Substitutions in an antibody Fv directed at a DM2 domain-containing protein

The target was a bacterial DM2 domain-containing protein, represented by this sequence: MKRKPNPAFMKPMTPSAALAAVVGAKPIPRTEVTKKIWAYIKKNDLQDSKNRRNINADDKLKPVFGGKKQVSMFEMTKLVNNHLS

The starting antibody Fv, numbered sequentially along each chain, was: VH: QVQLVQSGAEVKKPGSSVKVSCKASGGTFIKYPISWVRQAPGQGLEYLGEVTPRSNTANYNKKFKGRVTITADKSTSTAYMELSSLRSEDTAVYYCARPSDDDYGSGMALAYWGQGTMVTVSS VL: DVVMTQSPLSLPVTLGQPASISCRSSQSVVDALGVYGLNWFQQRPGQSPRRLIYKASDRDSGVPDRFSGSGSGTDFTLKISRVEAEDVGVYYCMQGLELPLTFGQGTKLEIK

Here is the predicted structure of the unmutated complex.
């Protein structure tokens, strides 16, 4: 029997224009947003070299991070969630 | 298969230092942090800190700040934990551990563990 | 630091019967996108810890399906549907959301 996903995080959410530059504009569940944001971070080597639990903003992530140059992985999820509706 | 092989047991006197090694194989060493966790006899697990091998920089549990140094050597795929100013309370098994290839979010931690290194601090 | 509290600390179980271990965190261990930083480990006598569960409910590779994790917010449970002799050991929950990583006290599972 397959595992049931958490239904609260399976509802499709619409990315803001800023977030859409990273994950696309199509409404997708938060679980898919997590996958896409981490794929982007790894492709662009955005984990901080001194502490890989911190994420450095490039030009696309900086608006998502509210103008901050670096945030923790935990703070990033809060900021990304604020860009979903 | 990812394997973490640690150096052998050590007997140390109070006030001295110990350096434990953790050689990684079967994976990409520089992609993942190596964490250090200890366990005193009959006690639970306690996190010491971790190293990011790519930059050889560490993050430490504040409890051990000033006494622990965690490093990585990319050329040998080996992480090290050095604990100084040893006390009898530092007698424990010291483990290294790293996350799995599942990189999604803050839920990843400590999927692979070394065999442990017993450090005994006695007069 | 996030405090992780396990109960019970000692769990004698009859072979073949279910077992349940609780873990409570002093603060939420779920991120805003729904990823739980909650892990369960098994430590058999004389062995290194082995991860059983990550993300609160995902079984690690090679972990039998009699092990299951559940919970949300601050309250989490590890269940073993039918305890086997090889399940003897100490079980730890751990939060991996924030540094320092913090563990519960451990629950010693024994066959009575």
């Amino acid at each position: 029997m397959k595992r049931k996903p958490n239904p609260a995080f399976m509802k499709p959410m619409t990315p803001s224009a800023a977030l859409a530059a990273v994950v696309g504009a199509k409404p997708i569940p938060r679980t898919e947003v997590t996958k896409k944001i981490w794929a982007y971070i790894k492709k662009n080597d955005l984990q901080d070299s001194k502490n890989r639990r911190n994420i450095n903003a490039d030009d696309k992530l900086k608006p998502v991070f509210g103008g901050k140059k670096q945030v923790s992985m935990f703070e990033m999820t809060k900021l990304v969630n604020n860009h979903l509706s | 298969q990812v394997q973490l092989v640690q150096s052998g047991a050590e007997v140390k006197k109070p006030g001295s230092s110990v350096k434990v090694s953790c050689k990684a194989s079967g994976g990409t060493f520089i992609k993942y942090p190596i964490s250090w966790v200890r366990q005193a006899p009959g006690q639970g697990l306690e996190y010491l800190g971790e190293v990011t091998p790519r930059s050889n920089t560490a993050n430490y549990n504040k409890k051990f700040k000033g006494r622990v140094t965690i490093t990585a050597d990319k050329s040998t795929s080996t992480a090290y934990m050095e604990l100084s100013s040893l006390r009898s309370e530092d007698t424990a098994v010291y483990y290294c551990a790293r996350p799995s290839d599942d990189d999604y979010g803050s839920g990843m931690a400590l999927a692979y563990w070394g065999q442990g290194t017993m450090v005994t601090v006695s007069s | 630091d996030v405090v992780m509290t396990q109960s019970p600390l000692s769990l004698p179980v009859t072979l073949g019967q279910p077992a349940s271990i609780s873990c409570r965190s002093s603060q939420s261990v779920v991120d805003a996108l729904g990823v739980y930083g909650l892990n369960w480990f098994q430590q058999r006598p004389g062995q290194s810890p082995r991860r059983l569960i990550y993300k609160a409910s995902d079984r690690d590779s090679g972990v039998p399906d009699r092990f299951s994790g559940s919970g949300s917010g601050t309250d989490f449970t590890l269940k073993i549907s039918r305890v086997e002799a090889e399940d003897v050991g100490v079980y730890y929950c751990m939060q991996g959301l924030e540094l320092p990583l913090t563990f519960g006290q451990g629950t010693k599972l024994e066959i009575k």

All structures and binding outcomes described here were computed, and none was measured.

The first variant, H:Ser55→Asp/L:Asp31→Tyr, was predicted to weaken binding (H: and L: mark the antibody's heavy and light chains; target residues have no prefix). In a shifted pose, H:Asp55 still hydrogen-bonded to Ser49, but lost the serine's bond to that residue's backbone and its packing against Ser49 and Lys50. L:Tyr31 reached Met73 and made a backbone hydrogen bond to Thr77, while neighbouring L:Ala32 lost its packing against Thr77 and Lys78. The starting Fv remained the working design.

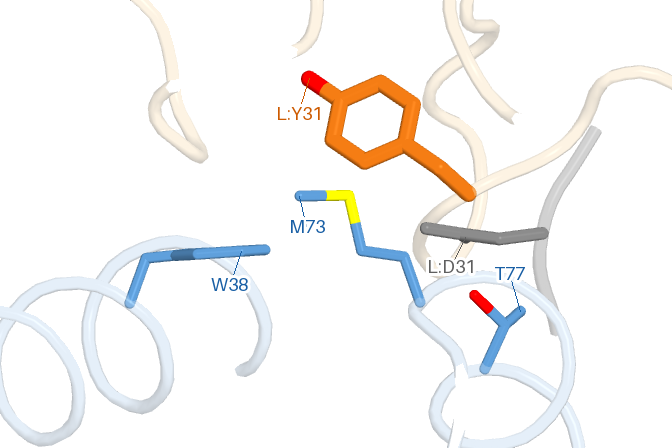
L:Asp31→Tyr is shown with the old binder laid onto the new pose, the old side chain gray, the new one orange, and target residues Trp38, Met73 and Thr77 blue. The close-ups each come from a single predicted structure, whose polar contacts are dashed; the text goes by what most predictions agree on, which may be fewer bonds.

H:Arg54→Lys/H:Asp101→Glu was predicted to be advantageous. H:Arg54 had held its positive charge close to that of Arg52, whereas the lysine formed a salt bridge with Asp45 and rested against Ser49. H:Asp101 had lacked a stable contact, but the backbone of H:Glu101 hydrogen-bonded to Lys42. Exchanging repulsion for attraction plausibly helped, although neither substitution was tested alone. Both entered the working design.

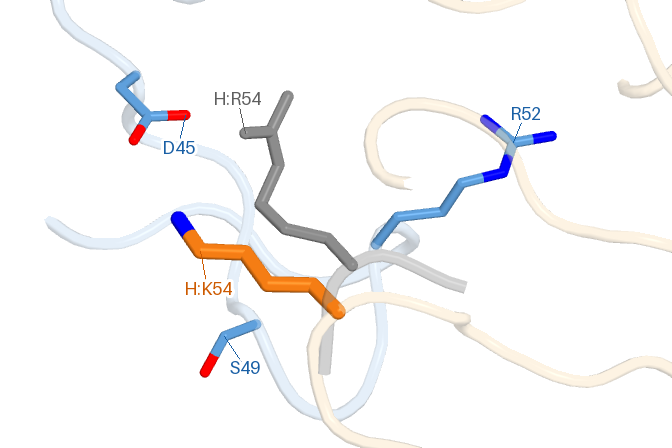
H:Arg54→Lys is shown with Asp45, Ser49 and Arg52.

L:Leu33→Phe was predicted to be severely damaging. The leucine, in CDR-L1, had nestled among Arg30, Thr77, Val80 and Asn81 on the target's helices. With phenylalanine the complex could not be modelled reliably, suggesting that a larger, rigid ring did not suit this niche.

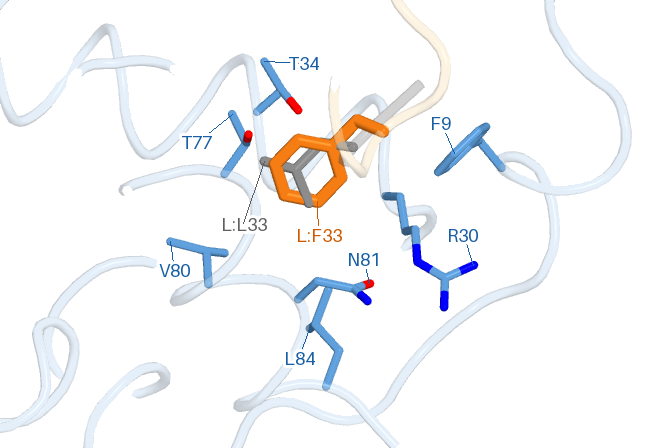
L:Leu33→Phe is shown with Arg30, Thr77, Val80 and Asn81.

For H:Ser55→Trp/L:Leu33→Val, the prediction was much weaker binding. No dependable pose emerged. Valine may have been too short for the leucine's niche, or tryptophan too bulky where the serine had bonded to the Ser49 backbone.

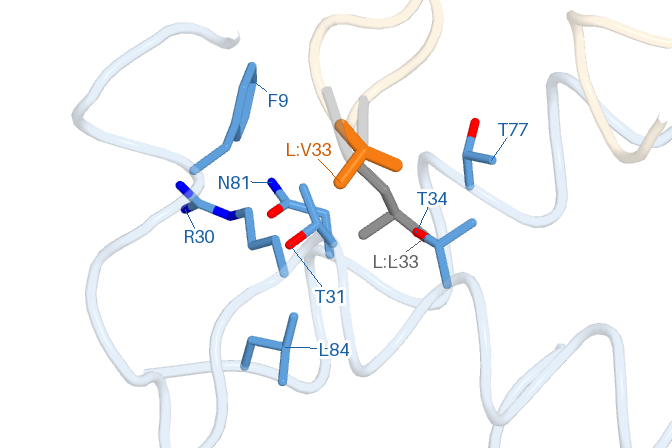
L:Leu33→Val is shown with Arg30, Thr34, Thr77 and Asn81.

H:Asn59→Tyr/L:Gly34→Leu was predicted to be very harmful. H:Asn59 had only grazed Asn51, and the tyrosine found no lasting partner. L:Leu34 packed against Phe9 and Arg30, where glycine had merely brushed Phe9, and H:Tyr104 gained contact with Lys35. These contacts did not explain so large a setback.

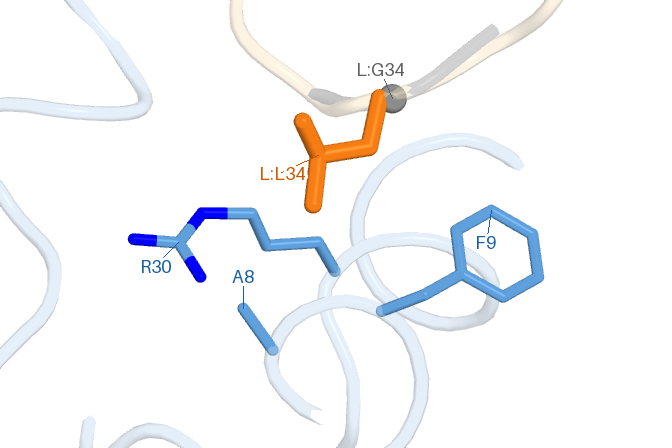
L:Gly34→Leu is shown with Ala8, Phe9 and Arg30.

The single substitution L:Gly34→Ile was predicted to weaken binding. Isoleucine lay more fully against Phe9 than glycine had, but the salt bridge between H:Glu50 and Arg53 disappeared. Taken with the previous variant, this suggested that CDR-L1 benefited from glycine's small size or backbone freedom more than from added packing.

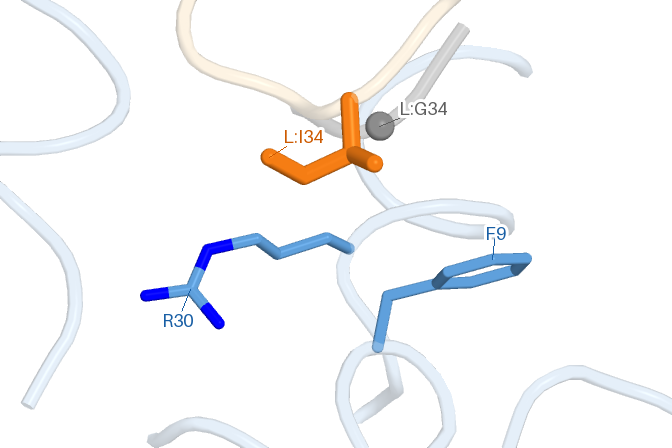
L:Gly34→Ile is shown with Phe9 and Arg30.

H:Pro99→Leu/L:Leu99→Arg was predicted to be highly damaging, and its binding geometry was left uncertain. L:Leu99, in CDR-L3, had lain against Arg53, so an arginine there may have brought like charges together. H:Pro99 had no persistent target contact, but might have helped to shape CDR-H3.

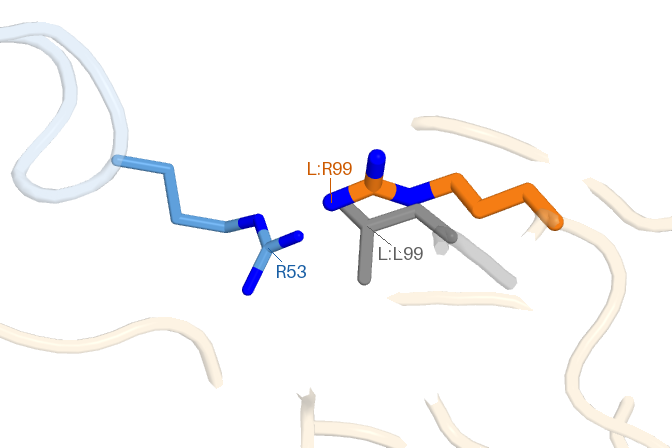
L:Leu99→Arg is shown with Arg53.

H:Glu50→Asp/H:Ser55→Phe, both in CDR-H2, was predicted to weaken binding greatly. Aspartate, one methylene shorter than glutamate, made no salt bridge with Arg53. Phenylalanine lay against Ser49 and Lys50, but lacked the hydroxyl that serine could offer to the Ser49 backbone. Either lost polar contact could have contributed.

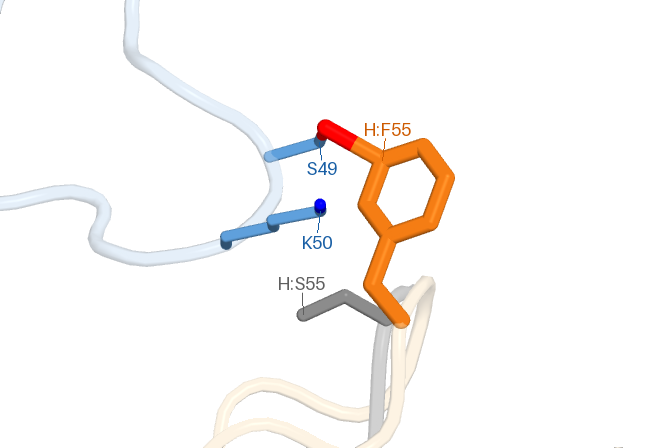
H:Ser55→Phe is shown with Ser49 and Lys50.

L:Leu97→Phe, in CDR-L3, was predicted to strengthen binding. The new residue kept the leucine's contact with Phe74, now pairing two aromatic rings, and its backbone hydrogen-bonded to Arg53. That arginine also gained packing and a hydrogen bond from H:Ser106 while losing its salt bridge to H:Glu50. The aromatic fit and new bonds apparently outweighed this loss, and the substitution joined the working design.

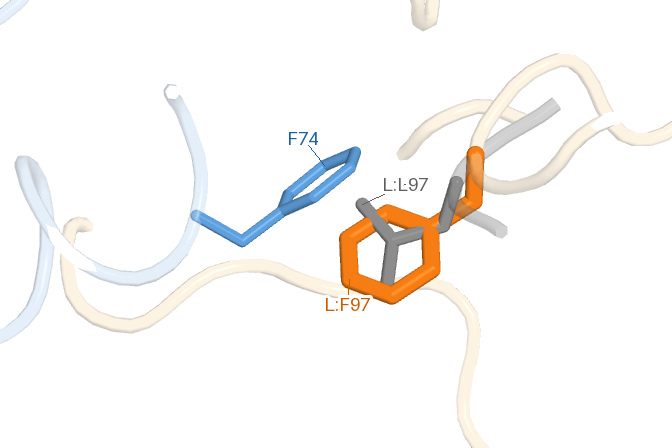
L:Leu97→Phe is shown with Phe74.

L:Leu33→Asp was predicted to be very harmful. The leucine had contacted Arg30, Thr34, Thr77, Val80 and Asn81, and the variant could not be placed on the target with confidence. Despite the nearby arginine, the site seemed to call for a nonpolar group of leucine's shape, which a short carboxylate could not supply.

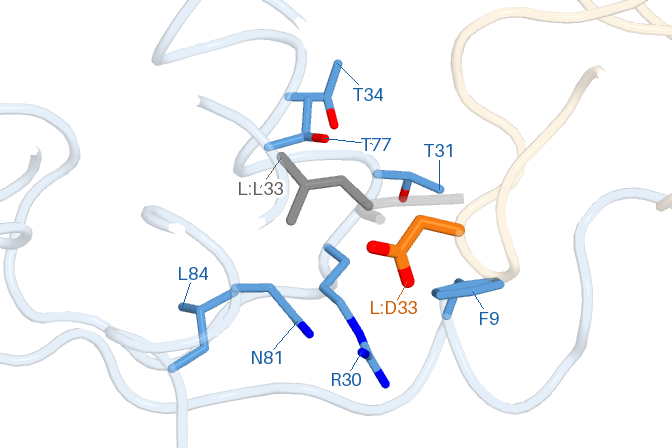
L:Leu33→Asp is shown with Arg30, Thr34, Thr77 and Asn81, the variant laid onto the earlier design's pose.

With L:Leu99→Tyr, binding was predicted to weaken. Tyrosine preserved the packing against Arg53 and added a hydrogen bond to it. However, H:Ser106 lost both of its interactions with that arginine, and H:Tyr104 lost contact with Thr34. The added bond may have come at the expense of the surrounding fit.

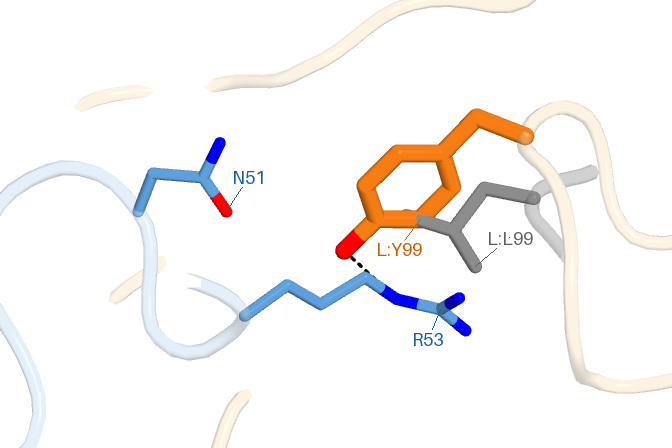
L:Leu99→Tyr is shown with Asn51 and Arg53.

L:Leu33→Thr/L:Tyr36→Asp was predicted to be severely damaging and yielded no trustworthy complex. The smaller, more polar threonine probably filled the leucine's niche poorly. L:Tyr36 had made no stable target contact, but replacing its ring with a charge could also have disturbed CDR-L1.

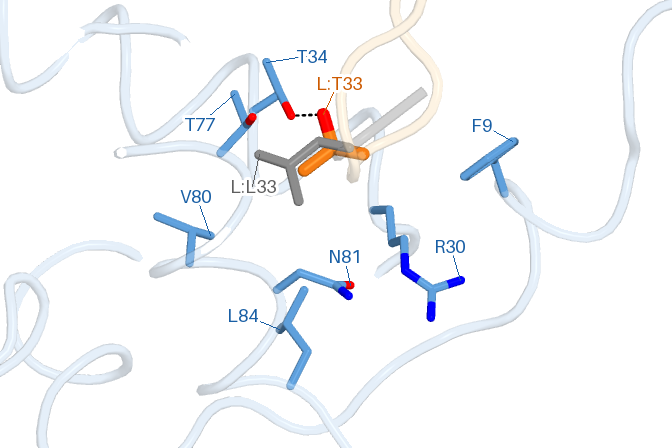
L:Leu33→Thr is shown with Arg30, Thr34, Thr77, Val80 and Asn81.

H:Lys31→Thr/H:Tyr104→Trp was predicted to be harmful. In CDR-H1, a glancing contact with Arg52 became a hydrogen bond from the threonine's backbone. In CDR-H3, tryptophan kept the tyrosine's contacts with Thr34 and Trp38 and added Lys35. Against these and other gains, H:Pro33 parted from Arg52 and H:Ser106 from Arg53. The mixed changes offered no clear explanation.

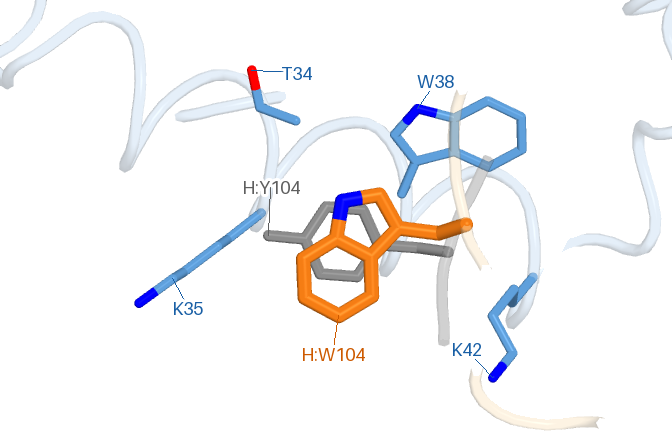
H:Tyr104→Trp is shown with Thr34, Lys35, Trp38 and Lys42.

H:Thr52→Asn/L:Ala32→Tyr was predicted to be helpful. Asparagine retained the threonine's packing against Arg52 and added a hydrogen bond to the Ser49 backbone. Tyrosine kept the alanine's backbone bond to Thr77 and its packing against Thr77 and Lys78, while extending to Phe74, which L:Asp31 now also touched. H:Ser106 lost its hold on Arg53. Each substitution had added a contact while preserving those of its predecessor, so either might have supplied the benefit. Both were carried into the working design.

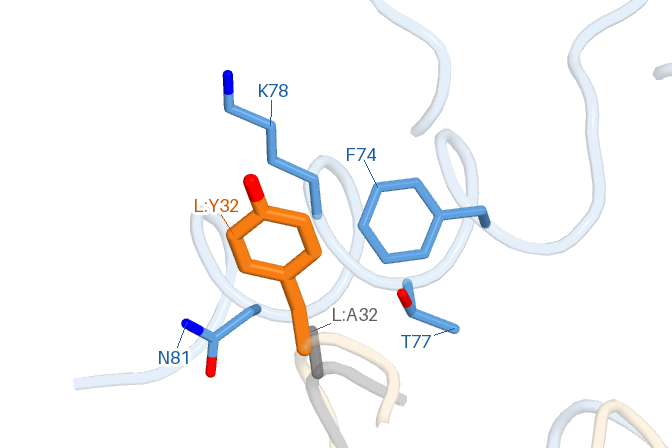
L:Ala32→Tyr is shown with Phe74, Thr77, Lys78 and Asn81.

H:Asn59→Phe/L:Phe97→Trp was predicted to weaken binding sharply. H:Phe59 made no stable contact where asparagine had skimmed Lys50. Tryptophan maintained the interactions with Arg53 and Phe74 and reached Met73, but H:Pro33 lost contact with Arg52, as did H:Tyr104 with Thr34. The indole may have been too large, or an aromatic replacement for H:Asn59 may have been unfavorable in both variants that carried one.

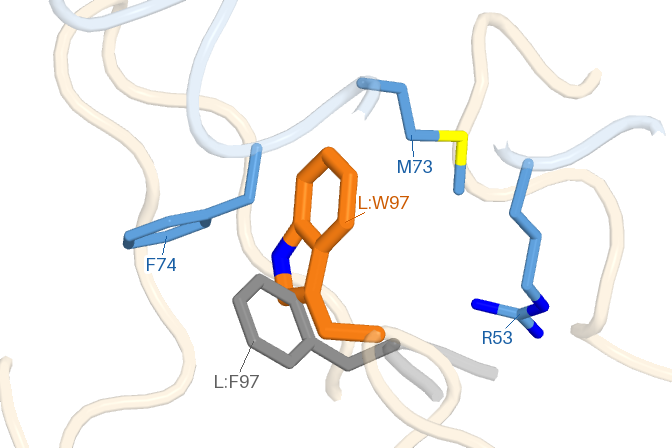
L:Phe97→Trp is shown with Arg53, Met73 and Phe74.

H:Tyr104→Pro/L:Phe97→Leu was predicted to be highly damaging. The tyrosine had spread across Thr34, Lys35 and Trp38, whereas proline scarcely reached Trp38, and adjacent H:Asp103 lost its backbone bond to Lys42. The restored leucine still touched Phe74 but made no backbone bond to Arg53. Loss of the CDR-H3 packing probably compounded the reversal of an earlier gain.

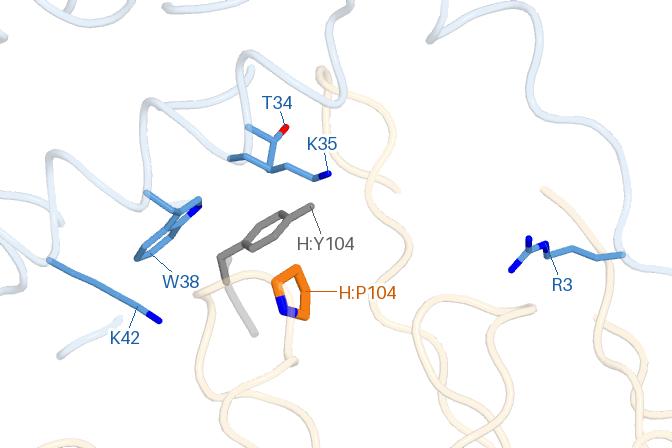
H:Tyr104→Pro is shown with Thr34, Lys35, Trp38 and Lys42.

The best design overall therefore carried H:Thr52→Asn/H:Arg54→Lys/H:Asp101→Glu/L:Ala32→Tyr/L:Leu97→Phe. It was predicted to be a large improvement on the starting Fv, and its interface was modelled with confidence.

Its sequence was: VH: QVQLVQSGAEVKKPGSSVKVSCKASGGTFIKYPISWVRQAPGQGLEYLGEVNPKSNTANYNKKFKGRVTITADKSTSTAYMELSSLRSEDTAVYYCARPSEDDYGSGMALAYWGQGTMVTVSS VL: DVVMTQSPLSLPVTLGQPASISCRSSQSVVDYLGVYGLNWFQQRPGQSPRRLIYKASDRDSGVPDRFSGSGSGTDFTLKISRVEAEDVGVYYCMQGFELPLTFGQGTKLEIK

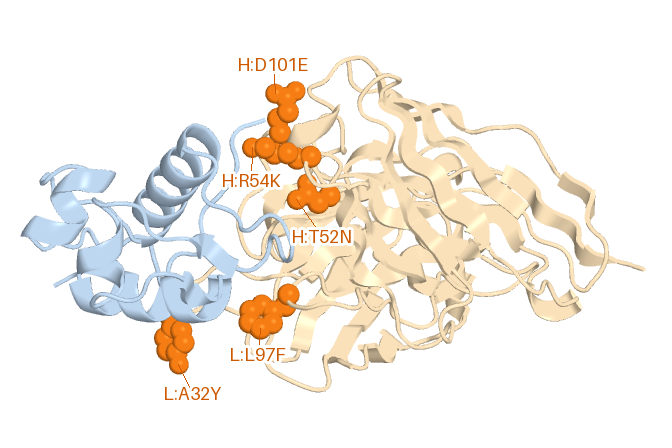
The whole final complex is shown with the target pale blue, the binder pale orange, and side chains that differ from the start as orange spheres.

Against the target's helices, the predictions favored nonpolar and aromatic side chains of closely matched size. The clearest case was L:Leu33, among Arg30, Thr77, Val80 and Asn81: every variant that replaced it fared far worse. The preferred design also set L:Tyr32 and L:Phe97 against Phe74, and H:Tyr104 across Thr34, Lys35 and Trp38, with the backbones of H:Glu101 and H:Asp103 bonding to Lys42.

Along the loop from Asp45 to Arg53, the predictions favored compact polar residues and complementary charge. H:Asn52 and H:Ser55 bonded to the Ser49 backbone, and H:Lys54 paired with Asp45. Arg53 was held by packing from L:Leu99 and backbone bonds from L:Gly96 and L:Phe97. The predictions argued against enlarging L:Gly34 or placing tyrosine at L:99 and, on the less direct evidence of paired substitutions, against replacing H:Ser55 or H:Tyr104, putting a ring at H:59, or setting a positive charge beside Arg53. Extra contacts alone did not ensure stronger predicted binding.